User: The target is a CREG-like beta-barrel domain-containing protein from Oceanospirillales, possibly just one domain of it: MKKGELECEVRALLASQNLGLLSTYAPEGGDDKAAGFPFGSMVRFVIGQSEENKGMPIVMLSRIAEHSKHIALQNKVSLLVSGNVDTEKDAQQTARLTLLGEMEKLSLDTSPFQQDSEVYFQEFAETREYFQMLDFDFYRLKITKGRYIGGFARAHWLKAEQFA

The starting design is a minibinder of 82 residues: GIKKIKSYLRELKRLAKKADKTGDGDDFMKKLRKLKKDFKKEFPDDEYNVRLVKVLMTLVEKDPNIPKKLLANYVQEIIDEM

The two are predicted to dock like this:
Amino acid sequence: MKKGELECEVRALLASQNLGLLSTYAPEGGDDKAAGFPFGSMVRFVIGQSEENKGMPIVMLSRIAEHSKHIALQNKVSLLVSGNVDTEKDAQQTARLTLLGEMEKLSLDTSPFQQDSEVYFQEFAETREYFQMLDFDFYRLKITKGRYIGGFARAHWLKAEQFA
Amino acid sequence: GIKKIKSYLRELKRLAKKADKTGDGDDFMKKLRKLKKDFKKEFPDDEYNVRLVKVLMTLVEKDPNIPKKLLANYVQEIIDEM
């Protein structure tokens, strides 16, 4: 694959999708029903546009959601993003990307928060009222590495700097 | 008044606790839709506390996978702060 083509494919996948499977870890020893297991949840995301968060997924999570409780205790996560499945083709031909990294809360009243939350609200207009009236926080996924599968026999690891 | 708004929140909490115990998400959603309909009928205005409850019920209706134990606890927190 030519230099830059992998990054373009990955950016195109991320730009085309707004739903991912977030995997968090429920630590052992608590009263969490998922304690000791990875826990999967579907989350909506956008790609950050601020200088600090460019290329990183931005999510809005309820403070009471299971994944938020897990992140507060251990914030290493994965986010799986898949392309649209073509029912006329083998599902393994579908492009998919696993992002590995840490969920980091955006600090309120900062420029990155203001910029990136607005990107989220423009994509998901109803969520502005959820944020205003209920208890949600914005997080970035600070990418450590990614695993891109572009189809049969097309698998690549990406370093953090290839997403910025 | 606020007493009546809280009575709707207590019913939502009760429904969430029952759903957590039984695992019956379909029964929860049926009763939530009725509760939301009744609430909107009784409180047609958008006073802050009324709007908060309407927004909460809409969020819960759109996300059926919200953990019902956590929802019940959150509803209690809203009642306590109201």
């Amino acid at each position: 694959m030519k230099k830059g083509e992998l990054e373009c494919e990955v950016r195109a996948l991320l730009a085309s999708q707004n739903l991912g499977l977030l995997s968090t870890y429920a630590p052992e020893g608590g009263d969490d029903k998922a304690a000791g297991f990875p826990f999967g949840s579907m989350v909506r995301f956008v790609i950050g546009q601020s200088e600090e968060n460019k290329g990183m997924p931005i999510v809005m999570l309820s403070r009471i959601a299971e994944h938020s409780k897990h992140i507060a205790l251990q914030n290493k996560v994965s986010l799986l993003v898949s392309g649209n499945v073509d029912t006329e083709k083998d599902a393994q031909q579908t492009a998919r990307l696993t992002l590995l990294g840490e969920m980091e809360k955006l600090s309120l009243d900062t420029s990155p928060f203001q910029q990136d939350s607005e990107v989220y609200f423009q994509e998901f207009a109803e969520t502005r009222e959820y944020f205003q009236m209920l208890d949600f926080d914005f997080y970035r996924l600070k990418i450590t590495k990614g695993r891109y599968i572009g189809g049969f026999a097309r698998a690549h690891w990406l370093k953090a700097e290839q997403f910025a | 008044g606020i007493k009546k708004i809280k009575s709707y929140l207590r019913e939502l909490k009760r429904l969430a606790k029952k759903a957590d115990k039984t695992g019956d998400g379909d029964d929860f959603m049926k009763k939530l839709r009725k509760l939301k309909k009744d609430f909107k009928k009784e409180f047609p205005d958008d006073e802050y506390n009324v709007r908060l409850v309407k927004v909460l019920m809409t969020l819960v209706e759109k996300d059926p996978n919200i953990p019902k134990k956590l929802l019940a606890n959150y509803v209690q927190e809203i009642i306590d702060e109201m």

Where do they meet?

Model: Binder helix 3 lies against a mostly hydrophobic patch formed by target Tyr130, Met133, Leu134 and Phe136, with Glu129 at its edge. The following binder loop meets target Glu66, and helix 4 reaches target Ile64 and Asp135. From helix 1, binder Asp20 forms a salt bridge with target Lys33. All structures and outcomes here come from a structural model, so they are plausible predictions that no measurement has verified.

User: What happens with p.Tyr48Leu, p.Leu59Trp and p.Tyr74Trp in the binder?

Model: The variant underperforms the start in silico. In helix 3, Leu48 still meets target Met133, and Trp59 adds target Ser62 and Ile64 to the Tyr130, Leu134 and Phe136 that leucine reached. In helix 4, Trp74 loses tyrosine's hydrogen bonds to target Asp135 and its backbone. That may outweigh the extra packing, though no change is isolated.

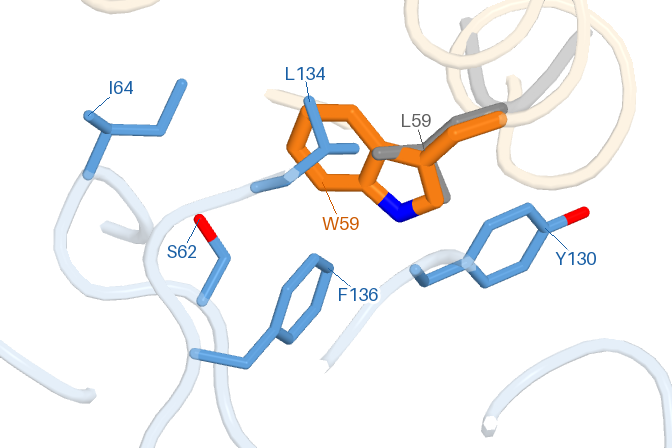
The p.Leu59Trp change beside target Ser62, Ile64, Tyr130, Leu134 and Phe136, with the old side chain gray, the new one orange and target residues blue. Each close-up shows one of several predicted models, with close polar atoms joined by dashes; the text goes by what most predictions agree on, which may be fewer bonds.

User: And p.Pro67Ala alone?

Model: It brings a large predicted loss. Binder Pro67 rests against target Glu66 from the loop before helix 4, and with alanine the binder cannot be placed reliably. Proline restricts the backbone, so it may hold this loop in shape.

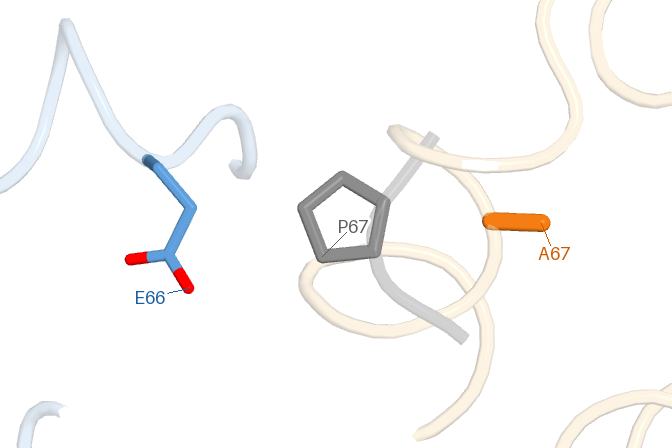
The p.Pro67Ala change near target Glu66, with the variant laid onto the earlier design's pose.

User: How does p.Leu59Phe fare?

Model: It is predicted to improve binding, and the variant becomes the best design so far. Binder Phe59 keeps leucine's contacts with target Tyr130, Leu134 and Phe136 and also reaches Ser62. A larger, flat ring probably fills this partly aromatic patch better. Binder Val55 also gains target Met133, and binder Leu70 gains target Lys69.

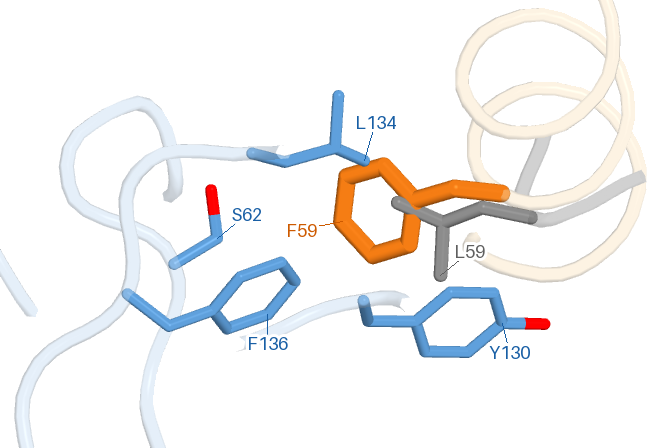
The p.Leu59Phe change among target Ser62, Tyr130, Leu134 and Phe136.

User: With Phe59 in place, what about p.Arg51Asn, p.Phe59Tyr and p.Lys62Arg?

Model: Together they are predicted to impair binding. All lie in helix 3. Short, neutral Asn51 loses arginine's salt bridge to target Glu129 and only grazes Met133, a plausible cost. Tyr59 keeps phenylalanine's neighbours, while Arg62, like lysine, merely brushes the target.

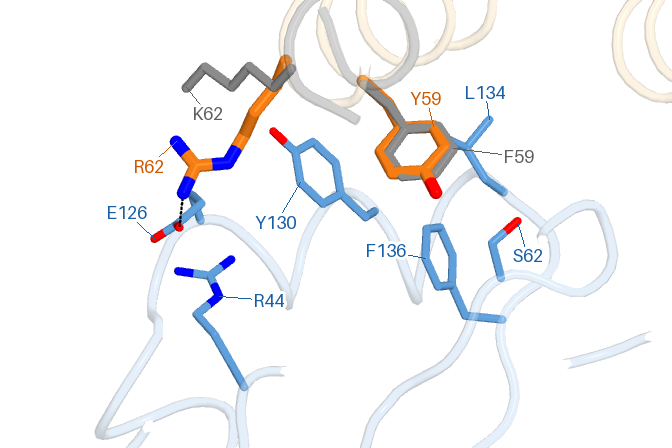
The p.Phe59Tyr and p.Lys62Arg changes near target Ser62, Glu126, Tyr130, Leu134 and Phe136.

User: What does p.Pro67Ala do in the Phe59 design?

Model: It is predicted to be very damaging here too. Proline lies against target Ala65 and Glu66, whereas the alanine variant has no dependable placement. Phe59 does not appear to compensate for the altered loop.

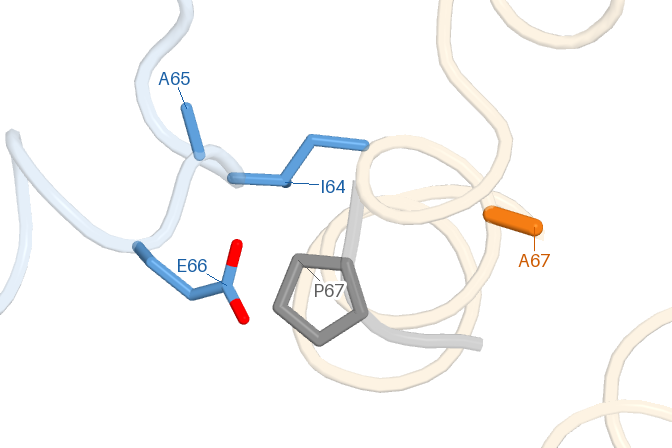
The p.Pro67Ala change near target Ile64, Ala65 and Glu66, with the variant overlaid on the earlier design's pose.

User: What about p.Arg51Met, p.Val55Leu and p.Lys62Met?

Model: This variant underperforms the best design so far in silico. Binder Met51 retains target Met133 but has no charge to pair with Glu129. Leu55, also in helix 3, keeps target Glu129, Tyr130 and Met133 yet loses Leu134, and Met62 stays peripheral. Either lost contact could matter.

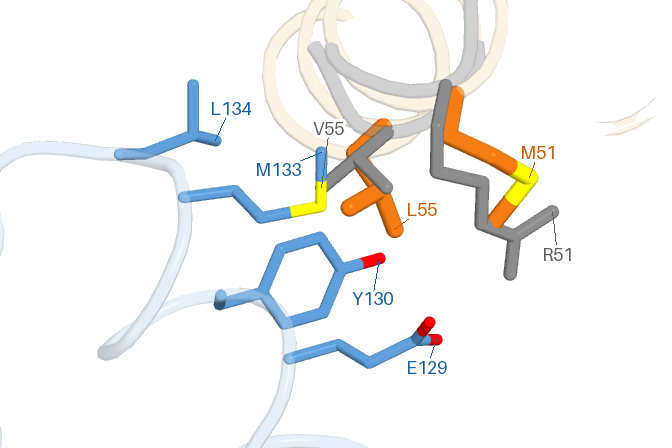
The p.Val55Leu and p.Arg51Met changes beside target Glu129, Tyr130, Met133 and Leu134.

User: And p.Phe59Tyr with p.Asn65Leu and p.Leu71Val?

Model: The result is a predicted loss. Tyr59 holds the hydrophobic patch but loses target Ser62. Binder Asn65 in the loop lightly touches target Ser41, Met42, Ala65 and Glu66, and Leu71 in helix 4 grazes target Ile64; neither replacement keeps a lasting contact. Tyrosine's hydroxyl may suit the patch poorly, but other changes accompany it both times.

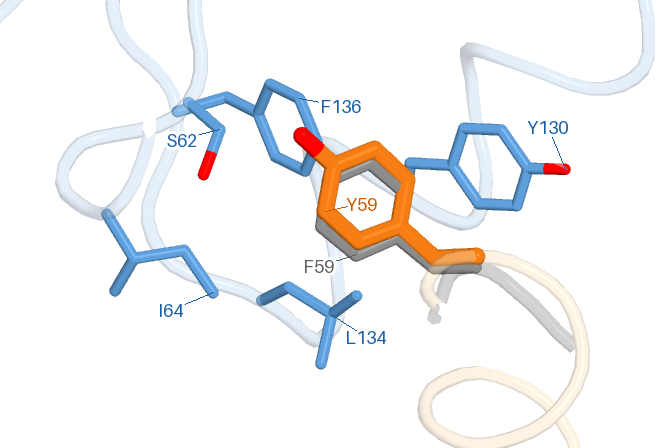
The p.Phe59Tyr change among target Ser62, Ile64, Tyr130, Leu134 and Phe136.

User: How about p.Asn65Met, p.Leu70Met and p.Tyr74Gln?

Model: Binding is predicted to be impaired. Met65 only skims the target, and Met70 in helix 4 keeps leucine's partners, target Ile64 and Lys69. Gln74 still hydrogen-bonds to target Asp135 but loses the bond to its backbone, suggesting that a polar tip alone may not replace tyrosine. The binder's own Lys69 also loses a salt bridge with target Asp31.

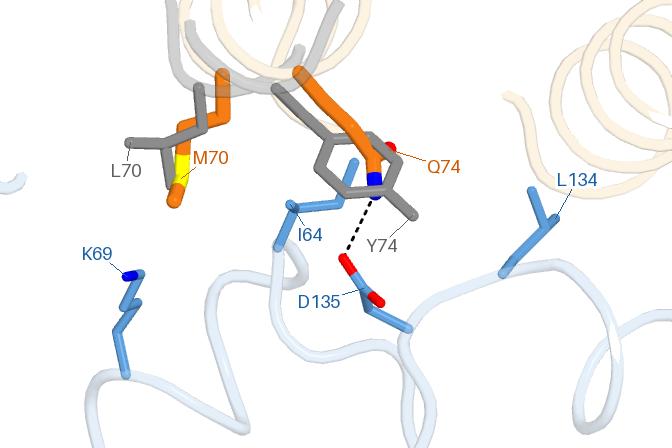
The p.Tyr74Gln and p.Leu70Met changes near target Ile64, Lys69, Leu134 and Asp135.

User: What comes of p.Phe39Tyr, p.Phe59Leu and p.Glu77Arg?

Model: They add up to a predicted loss. Binder position 39, in helix 2, stays off the interface. Arg77 in helix 4 gains a salt bridge with target Asp135, while Leu59 gives up target Ser62. Reversing the earlier gain at position 59 probably costs more than the new charge pair supplies.

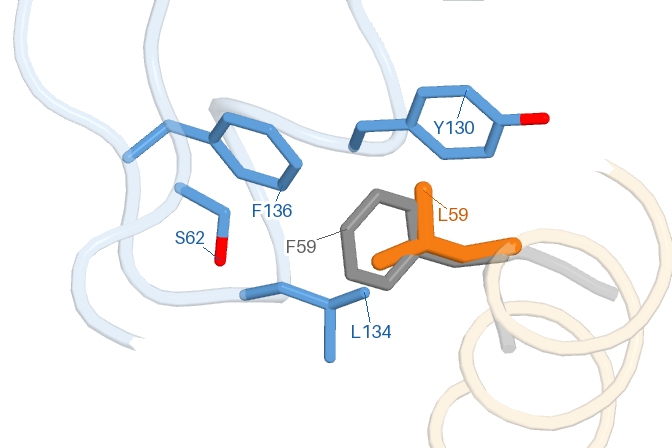
The p.Phe59Leu change beside target Ser62, Tyr130, Leu134 and Phe136.

User: And p.Tyr48Leu, p.Leu70Met and p.Tyr74Phe?

Model: The variant underperforms badly in silico. Leu48 and Met70 keep their predecessors' partners. Phe74 lies against target Ile64, Leu134 and Asp135, but without a hydroxyl it loses the hydrogen bonds to Asp135. The bridge from binder Lys69 to target Asp31 also disappears. These polar losses are likely contributors, though their shares are unknown.

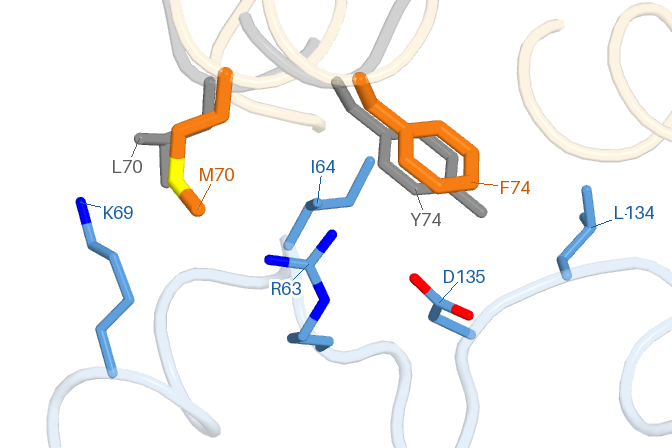
The p.Tyr74Phe and p.Leu70Met changes near target Arg63, Ile64, Lys69, Leu134 and Asp135.

User: What does p.Tyr48Trp do by itself?

Model: It is predicted to be damaging. Both rings rest on target Met133, so the larger one gains no new partner. The contacts do not explain the loss.

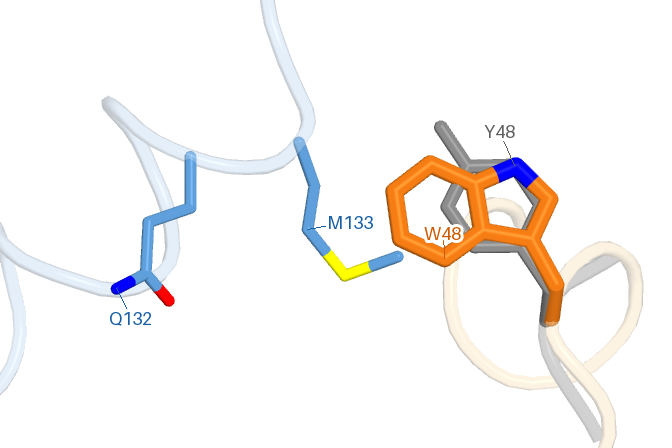
The p.Tyr48Trp change beside target Gln132 and Met133.

User: What about p.Tyr48Glu, p.Val55Ala and p.Leu71Ala?

Model: The predicted loss is large. Charged Glu48 hardly reaches target Met133, Ala55 loses target Glu129 and Tyr130, and Ala71 leaves target Ile64. Binder Leu70 also loses Ile64, and binder Lys69 loses its salt bridge. New contacts from binder Arg51 to target Gln132 and binder Thr58 to target Tyr130 apparently cannot offset so much lost hydrophobic packing.

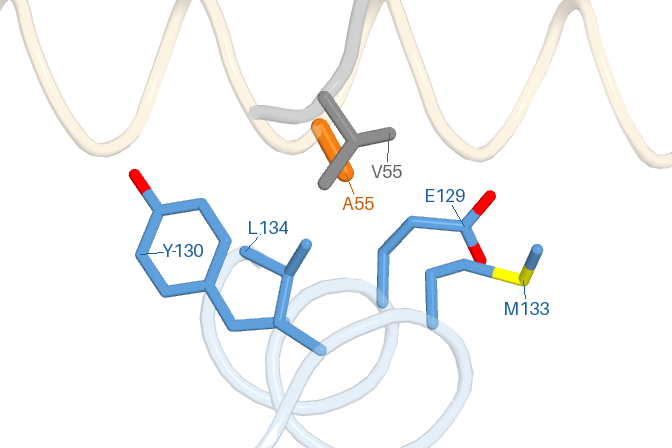
The p.Val55Ala change beside target Glu129, Tyr130, Met133 and Leu134.

User: And p.Lys68Tyr?

Model: It is predicted to be tolerated, with essentially no difference, and is not carried forward. Neither side chain at this helix 4 position engages the target consistently, which probably explains the indifference.

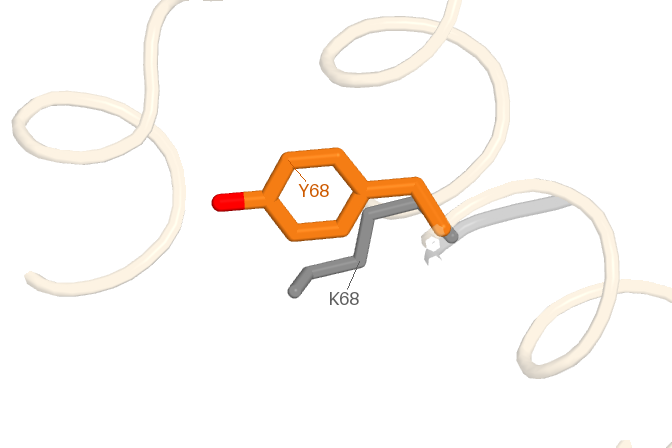
The p.Lys68Tyr change, with no target residue close enough to be drawn.

User: How do p.Asp26Glu, p.Lys62Gly and p.Pro67Ala fare together?

Model: They outperform the Phe59 design in silico, and all three are carried into the new best design so far. Binder Ala67 keeps target Glu66 and forms a backbone hydrogen bond with target Ile64. Alanine has the amide hydrogen that proline lacks, so it can donate such a bond. Binder Leu71 now settles against target Ile64, and binder Asp20 adds a backbone hydrogen bond with target Lys33.

Since p.Pro67Ala alone is predicted to be very damaging, its effect depends on one or both companions. Neither Glu26 in helix 2 nor Gly62 holds on to the target. Glycine's flexibility may let the nearby loop adjust, but no variant isolates that.

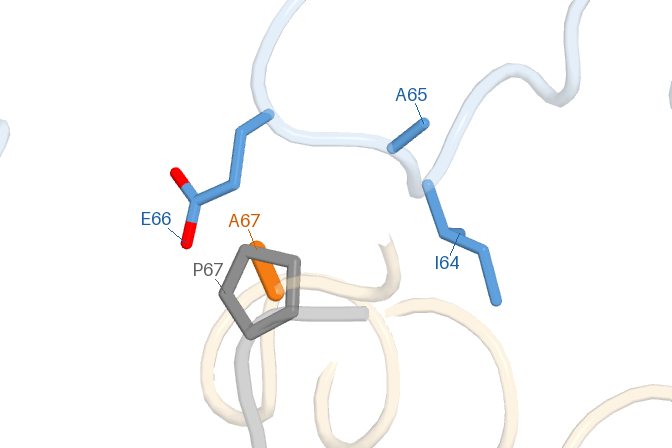
The p.Pro67Ala change beside target Ile64, Ala65 and Glu66.

User: From there, what about p.Phe59Ala, p.Leu70Pro and p.Glu77Phe?

Model: They are predicted to impair binding severely. Beforehand, binder Phe59 spans target Ser62, Ile64, Tyr130, Leu134 and Phe136, Leu70 meets target Ile64 and Lys69, and Glu77 pairs with target Arg63. Afterwards the binder's position is too uncertain to read contacts. Removing the ring, removing the charge or putting proline into helix 4 could each contribute.

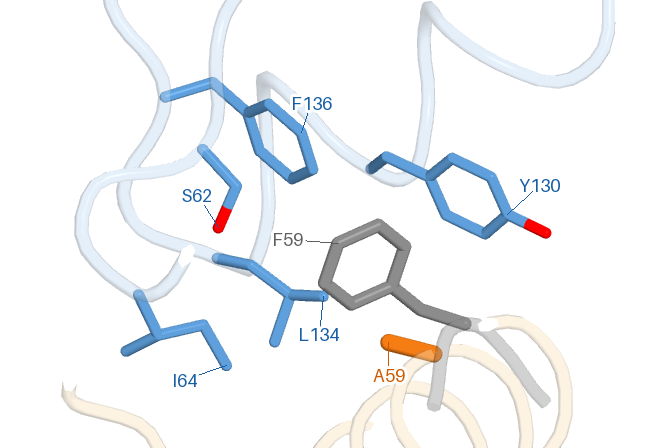
The p.Phe59Ala change near target Ser62, Ile64, Tyr130, Leu134 and Phe136, with the variant laid onto the earlier design's pose.

User: And p.Asp20Glu, p.Phe59Met and p.Leu71Pro?

Model: This variant shows a large predicted loss. Glu20 loses the salt bridge and hydrogen bond with target Lys33, and Met59 no longer reaches target Ser62 or Ile64. Pro71 still touches Ile64, but the backbone bonds from binder Asn65 to target Glu66 and binder Ala67 to target Ile64 vanish. Proline may distort helix 4 and the adjoining loop.

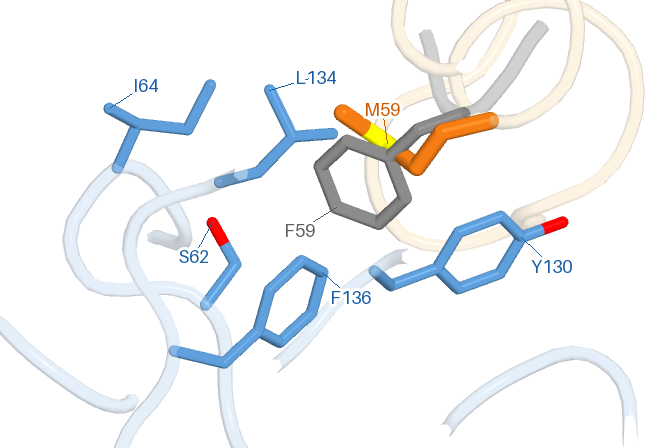
The p.Phe59Met change among target Ser62, Ile64, Tyr130, Leu134 and Phe136.

User: Which design is best overall?

Model: The one carrying p.Asp26Glu, p.Leu59Phe, p.Lys62Gly and p.Pro67Ala. It far outperforms the start in silico, and its interface is modelled with confidence. Its sequence is: GIKKIKSYLRELKRLAKKADKTGDGEDFMKKLRKLKKDFKKEFPDDEYNVRLVKVLMTFVEGDPNIAKKLLANYVQEIIDEM

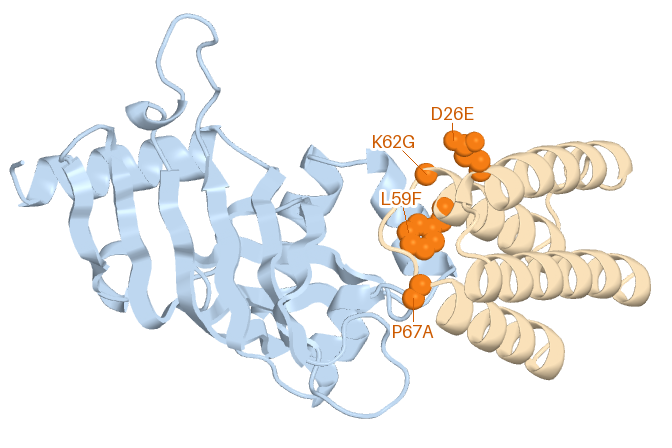
The whole final complex, with the target pale blue, the binder pale orange and side chains that differ from the start as orange spheres.

User: What does this target want from a binder?

Model: The predictions favor a hydrophobic face on helix 3. Phenylalanine at binder position 59 has the clearest support, reaching target Ser62, Ile64, Tyr130, Leu134 and Phe136. Beside it, binder Tyr48, Leu52, Val55 and Leu56 cover target Met133 and Leu134, while Ile66, Leu70 and Leu71 gather around target Ile64.

They also favor polar anchors, although that evidence comes from combined changes. Binder Tyr74 offers a ring plus a hydroxyl for target Asp135. Binder Asp20, Arg51, Lys69 and Glu77 supply opposite charges to target Lys33, Glu129, Asp31 and Arg63, respectively. In the loop, binder Asn65 hydrogen-bonds to the backbones of target Met42 and Glu66, and Ala67 to that of Ile64.

The predictions argue against tryptophan at binder position 48 and against replacing Pro67 with alanine alone, a change favored only alongside Glu26 and Gly62. Less directly, they disfavor shrinking the hydrophobic face, losing Tyr74's hydrogen bonds or Arg51's charge, and putting proline into helix 4.